# Minibinder substitutions against an SRPBCC family protein

The target is an SRPBCC family protein from Nostocales, possibly just one domain of it.

Target sequence: MITKSIIIQNNINIVFKAFANLDNWQSLLDDVLNVEMLYDDGYHQEFLMTMSRPRGVETIRGFCFFSPNSRIEIFQPKPPSGFKTMTDIWTFEESKEGTRVTVERRFELAASSSNTVEPDRSNAAYEEARLKLSAYLSKDLNVFKSNLEAKSYKAVA

Starting minibinder: MVRLKPKGDWSKVEKYKDLTVLAYYDKDEKELVVIILKGKEYKLFQLDIKDPNAEVEVDEKGNLKIKGDVEVLT

Here is the predicted structure of the unmutated complex.
Amino acid sequence: MITKSIIIQNNINIVFKAFANLDNWQSLLDDVLNVEMLYDDGYHQEFLMTMSRPRGVETIRGFCFFSPNSRIEIFQPKPPSGFKTMTDIWTFEESKEGTRVTVERRFELAASSSNTVEPDRSNAAYEEARLKLSAYLSKDLNVFKSNLEAKSYKAVA
Amino acid sequence: MVRLKPKGDWSKVEKYKDLTVLAYYDKDEKELVVIILKGKEYKLFQLDIKDPNAEVEVDEKGNLKIKGDVEVLT
């Protein structure tokens, strides 16, 4: 499991809307090539996201479930290659310093990636994946933070 | 009933009574994913289809009905 928390110096409804809008994921993140919205009713979304990875381009499929200004649950039944399952819980809380964004990411490796007779090889594969996913998550969070804290961003009310 | 055939690749959004059903079948993974929406609430099912003649349906109460060899992962 991966847990990351940051503070973004902006209003919670602005921060939440920025992460809930998949167009921002495509426009701000250099490894997100395309986002296709298959369903959206304001509380539930289904999407396809095409990403550039070191191993090549891949498309993932996910579902988002929103509690406005509070929580985003993300389920990826078609996770990135090498993973069997991947789910996120994103939480948003007001603080004196701005908005606290906390991400809990849970994943399982695909059988070919995690199925070994030696437990230390399985743990090493899991830990390697965990470190890589943690680095990607930190990068993405920092890109959104920089964008949301820029002077030009606060023009929308 | 909403009928969800585990054959060929497909994706659908179907409204039925007060439900919205989001579903897709992946023929290569033999996996049927079903999300049943009612208002702001949801149920999510991830199903491994082991029987090509399996029958999967969603009734008007939002219950999943399964006939055949199907493994529920969620």
């Amino acid at each position: 499991m991966i847990t990351k928390s940051i503070i973004i110096q902006n209003n919670i409804n602005i921060v939440f809307k920025a992460f809930a809008n998949l167009d921002n994921w495509q426009s701000l993140l250099d490894d997100v090539l395309n986002v296709e919205m298959l369903y959206d009713d304001g509380y539930h979304q289904e999407f396809l996201m095409t990403m550039s990875r070191p191993r090549g381009v891949e498309t993932i499929r996910g579902f988002c479930f929103f509690s406005p200004n509070s929580r985003i649950e993300i389920f990826q039944p078609k996770p990135p290659s090498g993973f069997k399952t991947m789910t996120d819980i994103w939480t948003f809380e007001e603080s004196k310093e701005g908005t606290r964004v906390t991400v809990e990411r849970r994943f399982e490796l695909a059988a070919s990636s995690s199925n070994t007779v030696e437990p230390d090889r399985s743990n090493a594969a899991y830990e390697e994946a965990r470190l890589k996913l943690s680095a990607y998550l930190s990068k993405d969070l920092n890109v959104f933070k920089s964008n949301l804290e820029a002077k030009s961003y606060k023009a929308v009310a | 009933m909403v009928r969800l055939k585990p054959k060929g690749d497909w994706s659908k959004v179907e409204k039925y009574k007060d439900l919205t059903v989001l579903a897709y079948y992946d023929k290569d993974e033999k996996e049927l994913v079903v999300i049943i929406l009612k208002g702001k609430e949801y149920k999510l099912f991830q199903l491994d289809i082991k029987d090509p003649n399996a029958e999967v349906e969603v009734d008007e109460k939002g219950n999943l009905k399964i006939k055949g060899d199907v493994e529920v992962l969620t």

All structures and binding outcomes here are computed predictions, not measurements.

## Candidate 1: leucine in place of Ser11

This variant is predicted to bind far less avidly than the starting design, which serves as our baseline. Ser11, in the binder's first strand, hydrogen-bonds to target Arg61. Leucine trades that bond for packing against target Leu38 and Arg61, and binder Asp26 and Val33 lose packing, so the bulk may disturb the fit.

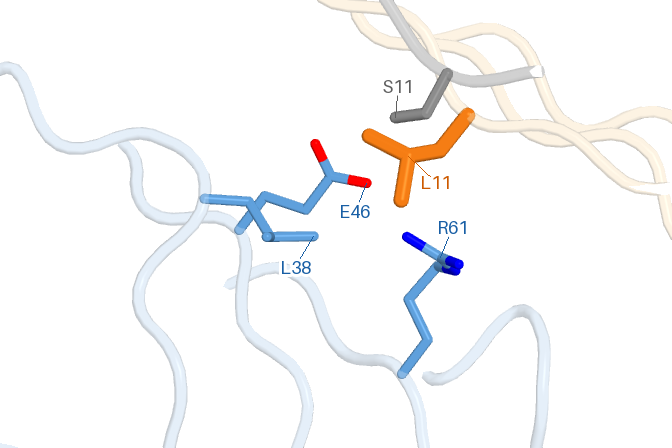
Leucine in place of Ser11 near target Leu38, Glu46 and Arg61, with the old side chain gray, the new one orange and target residues blue. In every panel, a dashed line is a polar contact in that particular model; the description keeps to bonds found in a majority of the models.

## Candidate 2: arginine in place of Tyr24

The prediction is a much worse binder. The second-strand tyrosine rests against target Arg61, Phe63, Pro77 and Lys78. Arginine forms a salt bridge with target Glu46, but gives up most of that packing and puts positive charge beside Arg61, probably a poor exchange.

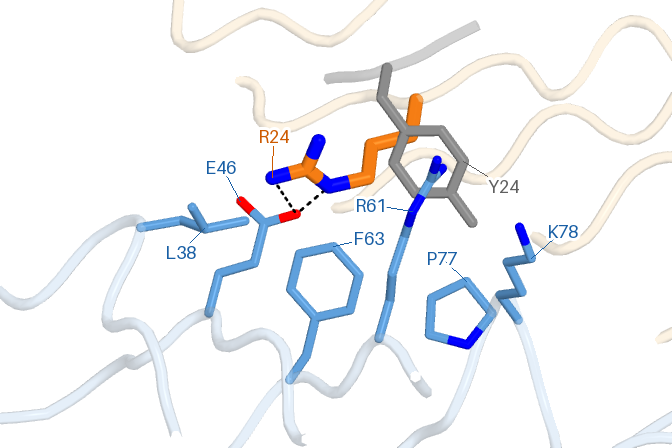
Arginine in place of Tyr24, with target Glu46, Arg61, Phe63, Pro77 and Lys78.

## Candidate 3: valine in place of Leu22

With valine here, modelled binding is weaker. Both side chains reach from the second strand to target Tyr39 and Phe63, but the shorter valine may fill the space less well.

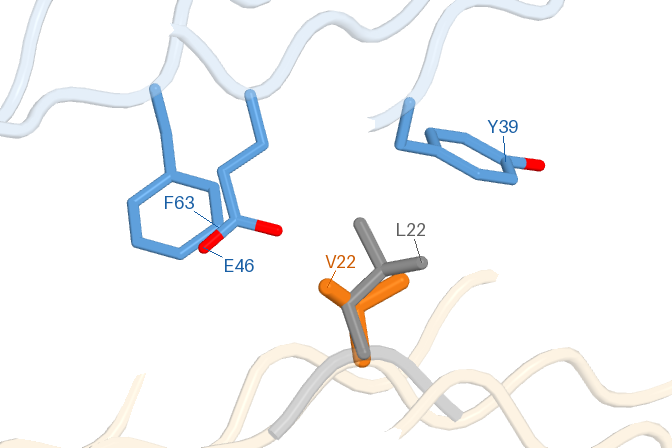
Valine in place of Leu22, with target Tyr39 and Phe63.

## Candidate 4: aspartate in place of Tyr42

This substitution is expected to weaken binding greatly. The fourth-strand tyrosine touches target Phe65 and hydrogen-bonds to Glu73. The variant has no reliable pose, though an acid near that glutamate could be repelled.

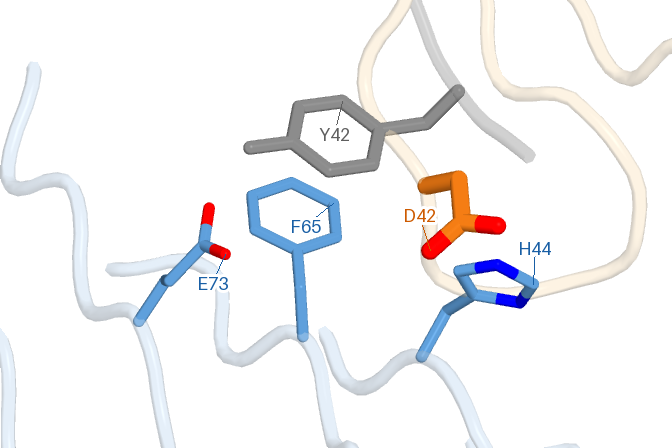
Aspartate in place of Tyr42, overlaid on the earlier pose, with target His44, Phe65 and Glu73.

## Candidate 5: tryptophan in place of Asp26

Tryptophan hurts predicted binding. Asp26, on the second strand, forms a salt bridge with target Lys78, whereas the indole only grazes target Arg61. Binder Glu29 picks up the lysine, apparently without making up the loss.

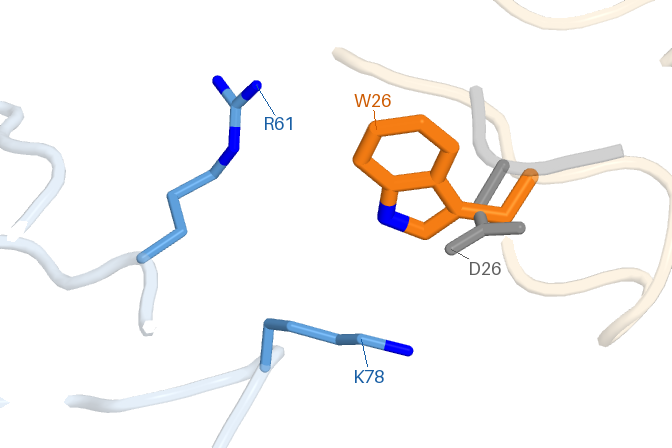
Tryptophan in place of Asp26, with target Arg61 and Lys78.

## Candidate 6: aspartate in place of Leu22, histidine in place of Lys40

The computed complex is far weaker. Leu22 contacts target Tyr39 and Phe63, while the binder's loop residue Lys40 lies against target Tyr43 and makes a backbone hydrogen bond to His44. No dependable pose emerges. Burying an acid among aromatics is plausibly costly, but neither substitution is tested alone.

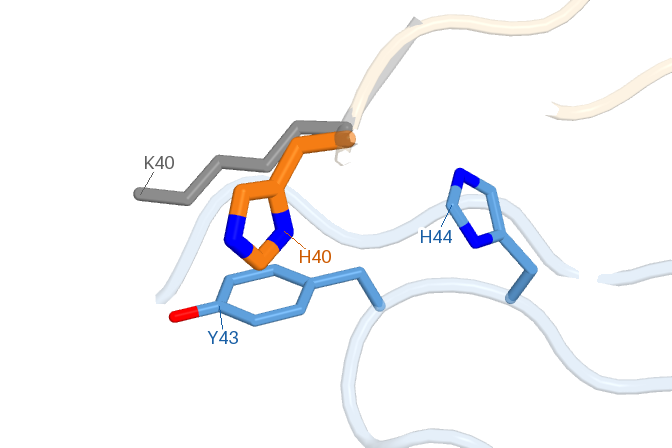
Histidine in place of Lys40, overlaid on the earlier pose, with target Tyr43 and His44.

## Candidate 7: isoleucine in place of Leu37

This variant is predicted to bind more avidly, and it becomes the baseline. Both residues contact target Tyr39 and His44 from the third strand, so the contacts don't explain the gain. Isoleucine's beta branching may suit the strand better.

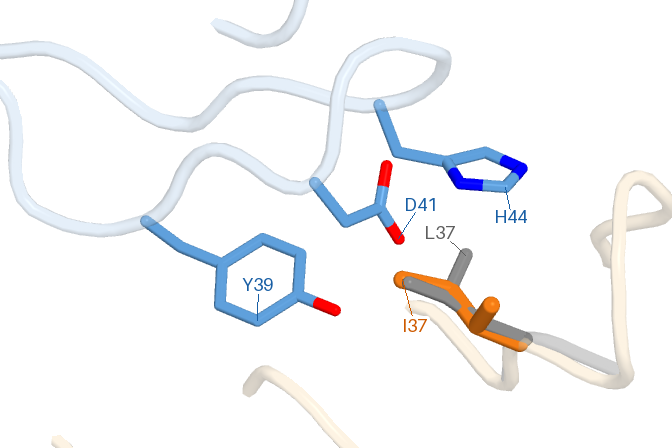
Isoleucine in place of Leu37, with target Tyr39, Asp41 and His44.

## Candidate 8: glutamate in place of Asp51

As modelled, this is about as good a binder as the baseline, and it is not kept. Neither acid holds a lasting target contact from this loop. Binder Asp26 loses its packing on target Lys78, at no evident cost.

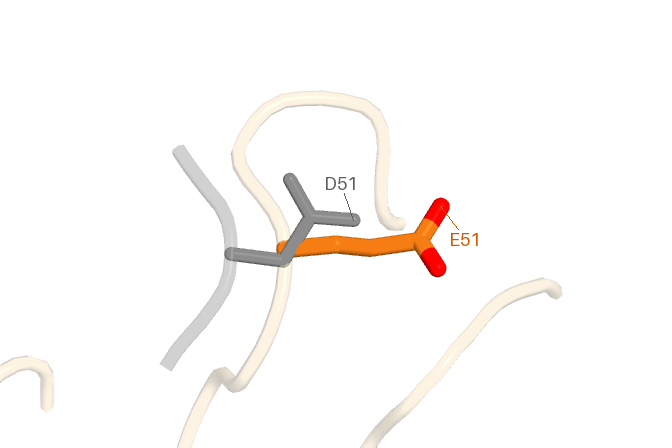
Glutamate in place of Asp51, with no target residue near enough to show.

## Candidate 9: glutamate in place of Tyr24

With glutamate here, predicted binding is weaker. It forms a salt bridge with target Arg61 but sits near target Glu46 and loses the ring's packing. Binder Ser11 also lets go of Arg61. With both charges faring poorly, the ring looks important.

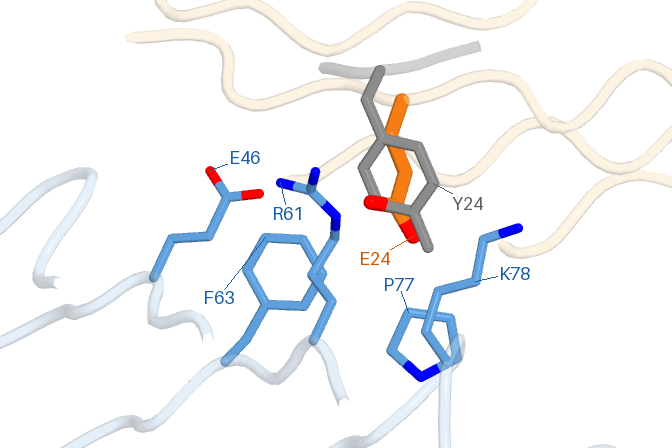
Glutamate in place of Tyr24, with target Glu46, Arg61, Phe63, Pro77 and Lys78.

## Candidate 10: phenylalanines in place of Leu22 and Glu31

The pair is expected to weaken binding sharply. Leu22 sits against target Tyr39 and Phe63, and third-strand Glu31 only brushes target Pro77. A ring at 22 might crowd the site, but the pose is too uncertain to say, and either substitution could be responsible.

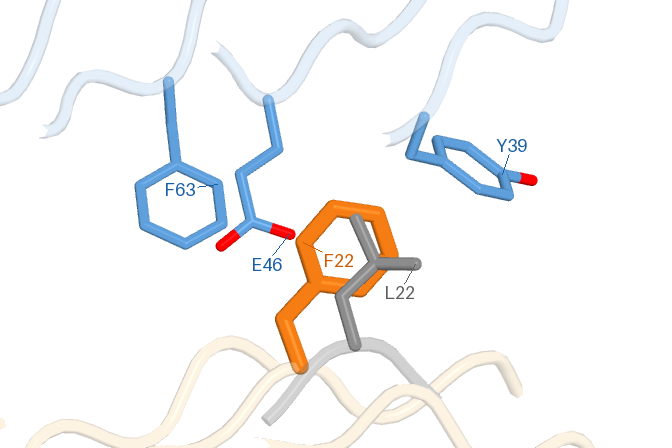
Phenylalanine in place of Leu22, with target Tyr39 and Phe63.

## Candidate 11: methionine in place of Ser11

Methionine hurts computed binding badly. It swaps serine's hydrogen bond to target Arg61 for contact with target Tyr39, while binder Tyr24 slips off target Lys78. As with leucine, a larger hydrophobic group seems to unsettle other contacts.

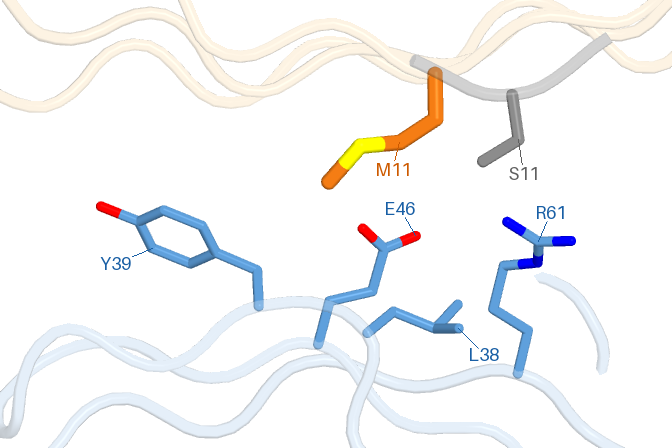
Methionine in place of Ser11, with target Tyr39 and Arg61.

## Candidate 12: methionine in place of Ser11, tryptophan in place of Asp26

Together these give a far weaker predicted complex. Met11 leans on target Arg61 and Trp26 on target Pro77 and Lys78, without the original hydrogen bond and salt bridge. Some contacts appear elsewhere, but binder Val13 and Leu22 leave target Tyr39. Extra nonpolar surface apparently cannot pay for those losses.

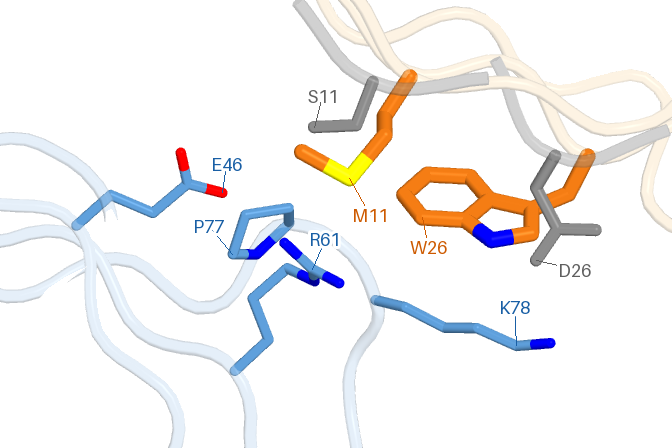
Methionine in place of Ser11 and tryptophan in place of Asp26, with target Arg61, Pro77 and Lys78.

## Candidate 13: glutamine in place of Leu22, methionine in place of Ile35

This variant is expected to bind much less avidly. Glutamine keeps leucine's partners and adds a hydrogen bond to target Glu46. Methionine, on the third strand, touches target Phe63 and Phe65 as isoleucine does. Burying an amide may be costly, but the contacts show no clear culprit.

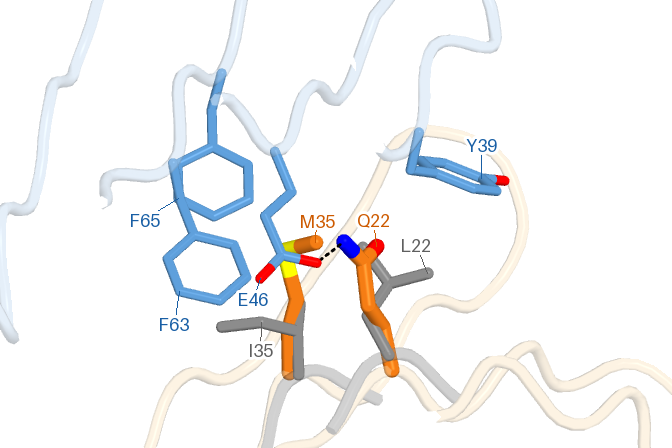
Glutamine in place of Leu22 and methionine in place of Ile35, with target Tyr39, Glu46, Phe63 and Phe65.

## Candidate 14: methionines in place of Ile35 and Leu44

The prediction is a worse binder. Both positions lose target Phe65: Met35 retains Phe63, and fourth-strand Met44 keeps Phe75 and adds Phe63. Flexible chains may fit this aromatic patch less snugly than branched ones.

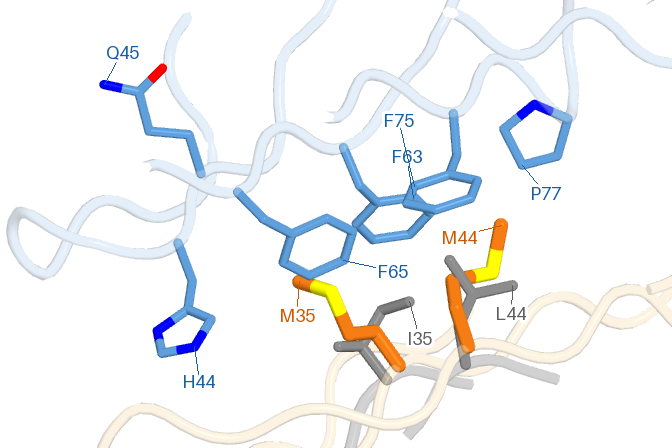
Methionines in place of Ile35 and Leu44, with target Phe63, Phe65 and Phe75.

## Candidate 15: arginine in place of Val13

With arginine here, modelled binding is stronger, giving a new baseline. The first-strand valine touches target Tyr39. Arginine keeps that contact, reaches target Leu38 and forms a salt bridge with Glu46. These gains seem to outweigh its closeness to target Arg61 and the loss of binder Ser11's hydrogen bond, which is evidently dispensable here.

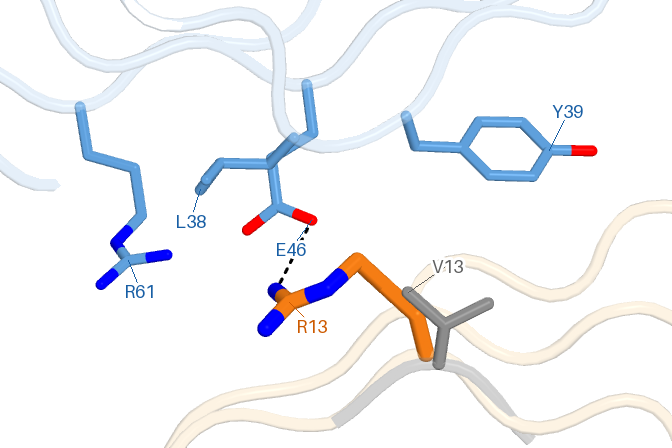
Arginine in place of Val13, with target Leu38, Tyr39, Glu46 and Arg61.

## Candidate 16: valine in place of Ile35, glycine in place of Tyr42

The pair is expected to improve binding, and both are carried forward. Valine keeps target Phe63 and Phe65. Position 42 gives up packing on target His44 and Phe65 and its bond to Glu73, but gains a backbone hydrogen bond to His44. Binder Leu44 shifts from Phe65 to Phe63. Smaller residues may let the backbones approach, though neither substitution can be credited alone.

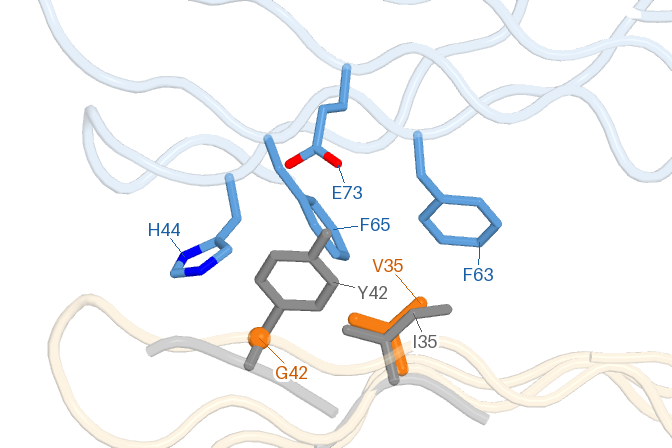
Valine in place of Ile35 and glycine in place of Tyr42, with target His44, Phe63, Phe65 and Glu73.

## Candidate 17: leucine in place of Gly39

Leucine hurts predicted binding severely. The binder's loop glycine just skims target Asp41 and His44, and the variant has no trustworthy pose. The loop may lack room for a side chain, or need glycine's backbone freedom.

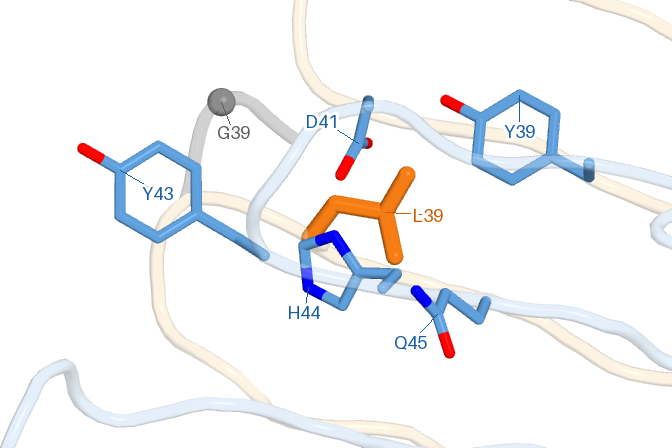
Leucine in place of Gly39, overlaid on the earlier pose, with target Asp41 and His44.

## Candidate 18: glutamate in place of Tyr24

Introduced into the current baseline, glutamate makes the computed complex weaker. It now forms salt bridges with target Arg61 and Lys78, but loses tyrosine's contact with Phe63 and still sits near Glu46. Charge pairing again seems a poor replacement for the ring.

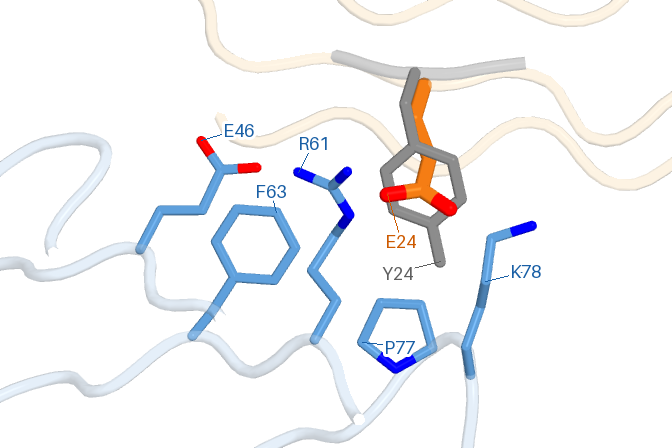
Glutamate in place of Tyr24, with target Glu46, Arg61, Phe63 and Lys78.

## The final design and what the target wants

Candidate 16 is the best overall, carrying Arg13, Val35, Ile37 and Gly42. It is predicted to bind far better than the start, with a confidently modelled interface.

Final sequence: MVRLKPKGDWSKREKYKDLTVLAYYDKDEKELVVVIIKGKEGKLFQLDIKDPNAEVEVDEKGNLKIKGDVEVLT

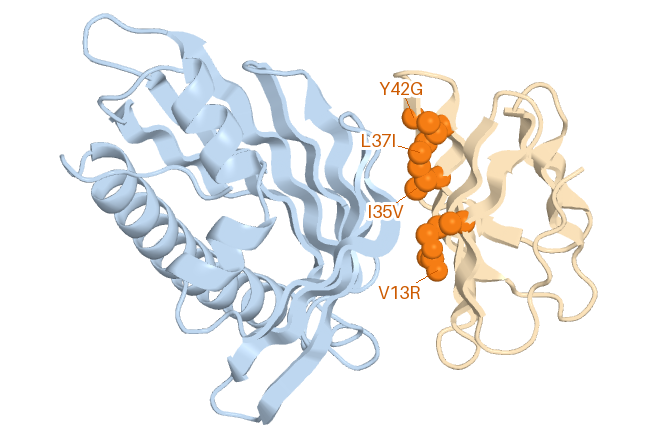
The final complex, with the target pale blue, the binder pale orange and the changed side chains as orange spheres.

The predictions favor branched aliphatic residues over the target's aromatic face: binder Leu22 against Tyr39 and Phe63, Val35 against Phe63 and Phe65, Ile37 against Tyr39 and His44, and Leu44 against Phe63 and Phe75. Binder Thr20 and Val33 add further packing, and Tyr24 supplies a ring spanning target Arg61, Phe63 and Lys78.

Charge is favored where it adds to packing, with binder Arg13 pairing with target Glu46 and binder Asp26 with target Lys78. Binder Lys40 and Gly42 hold target His44 through backbone hydrogen bonds, with glycine at 42 tested only alongside Val35.

On the binder, the predictions argue against bulky hydrophobics at 11, 26 and 39, charge at 24, aspartate at 42 and shortening Leu22. Polar or aromatic residues at 22 and methionine at 35 or 44 also look unfavorable, though that evidence comes only from paired substitutions.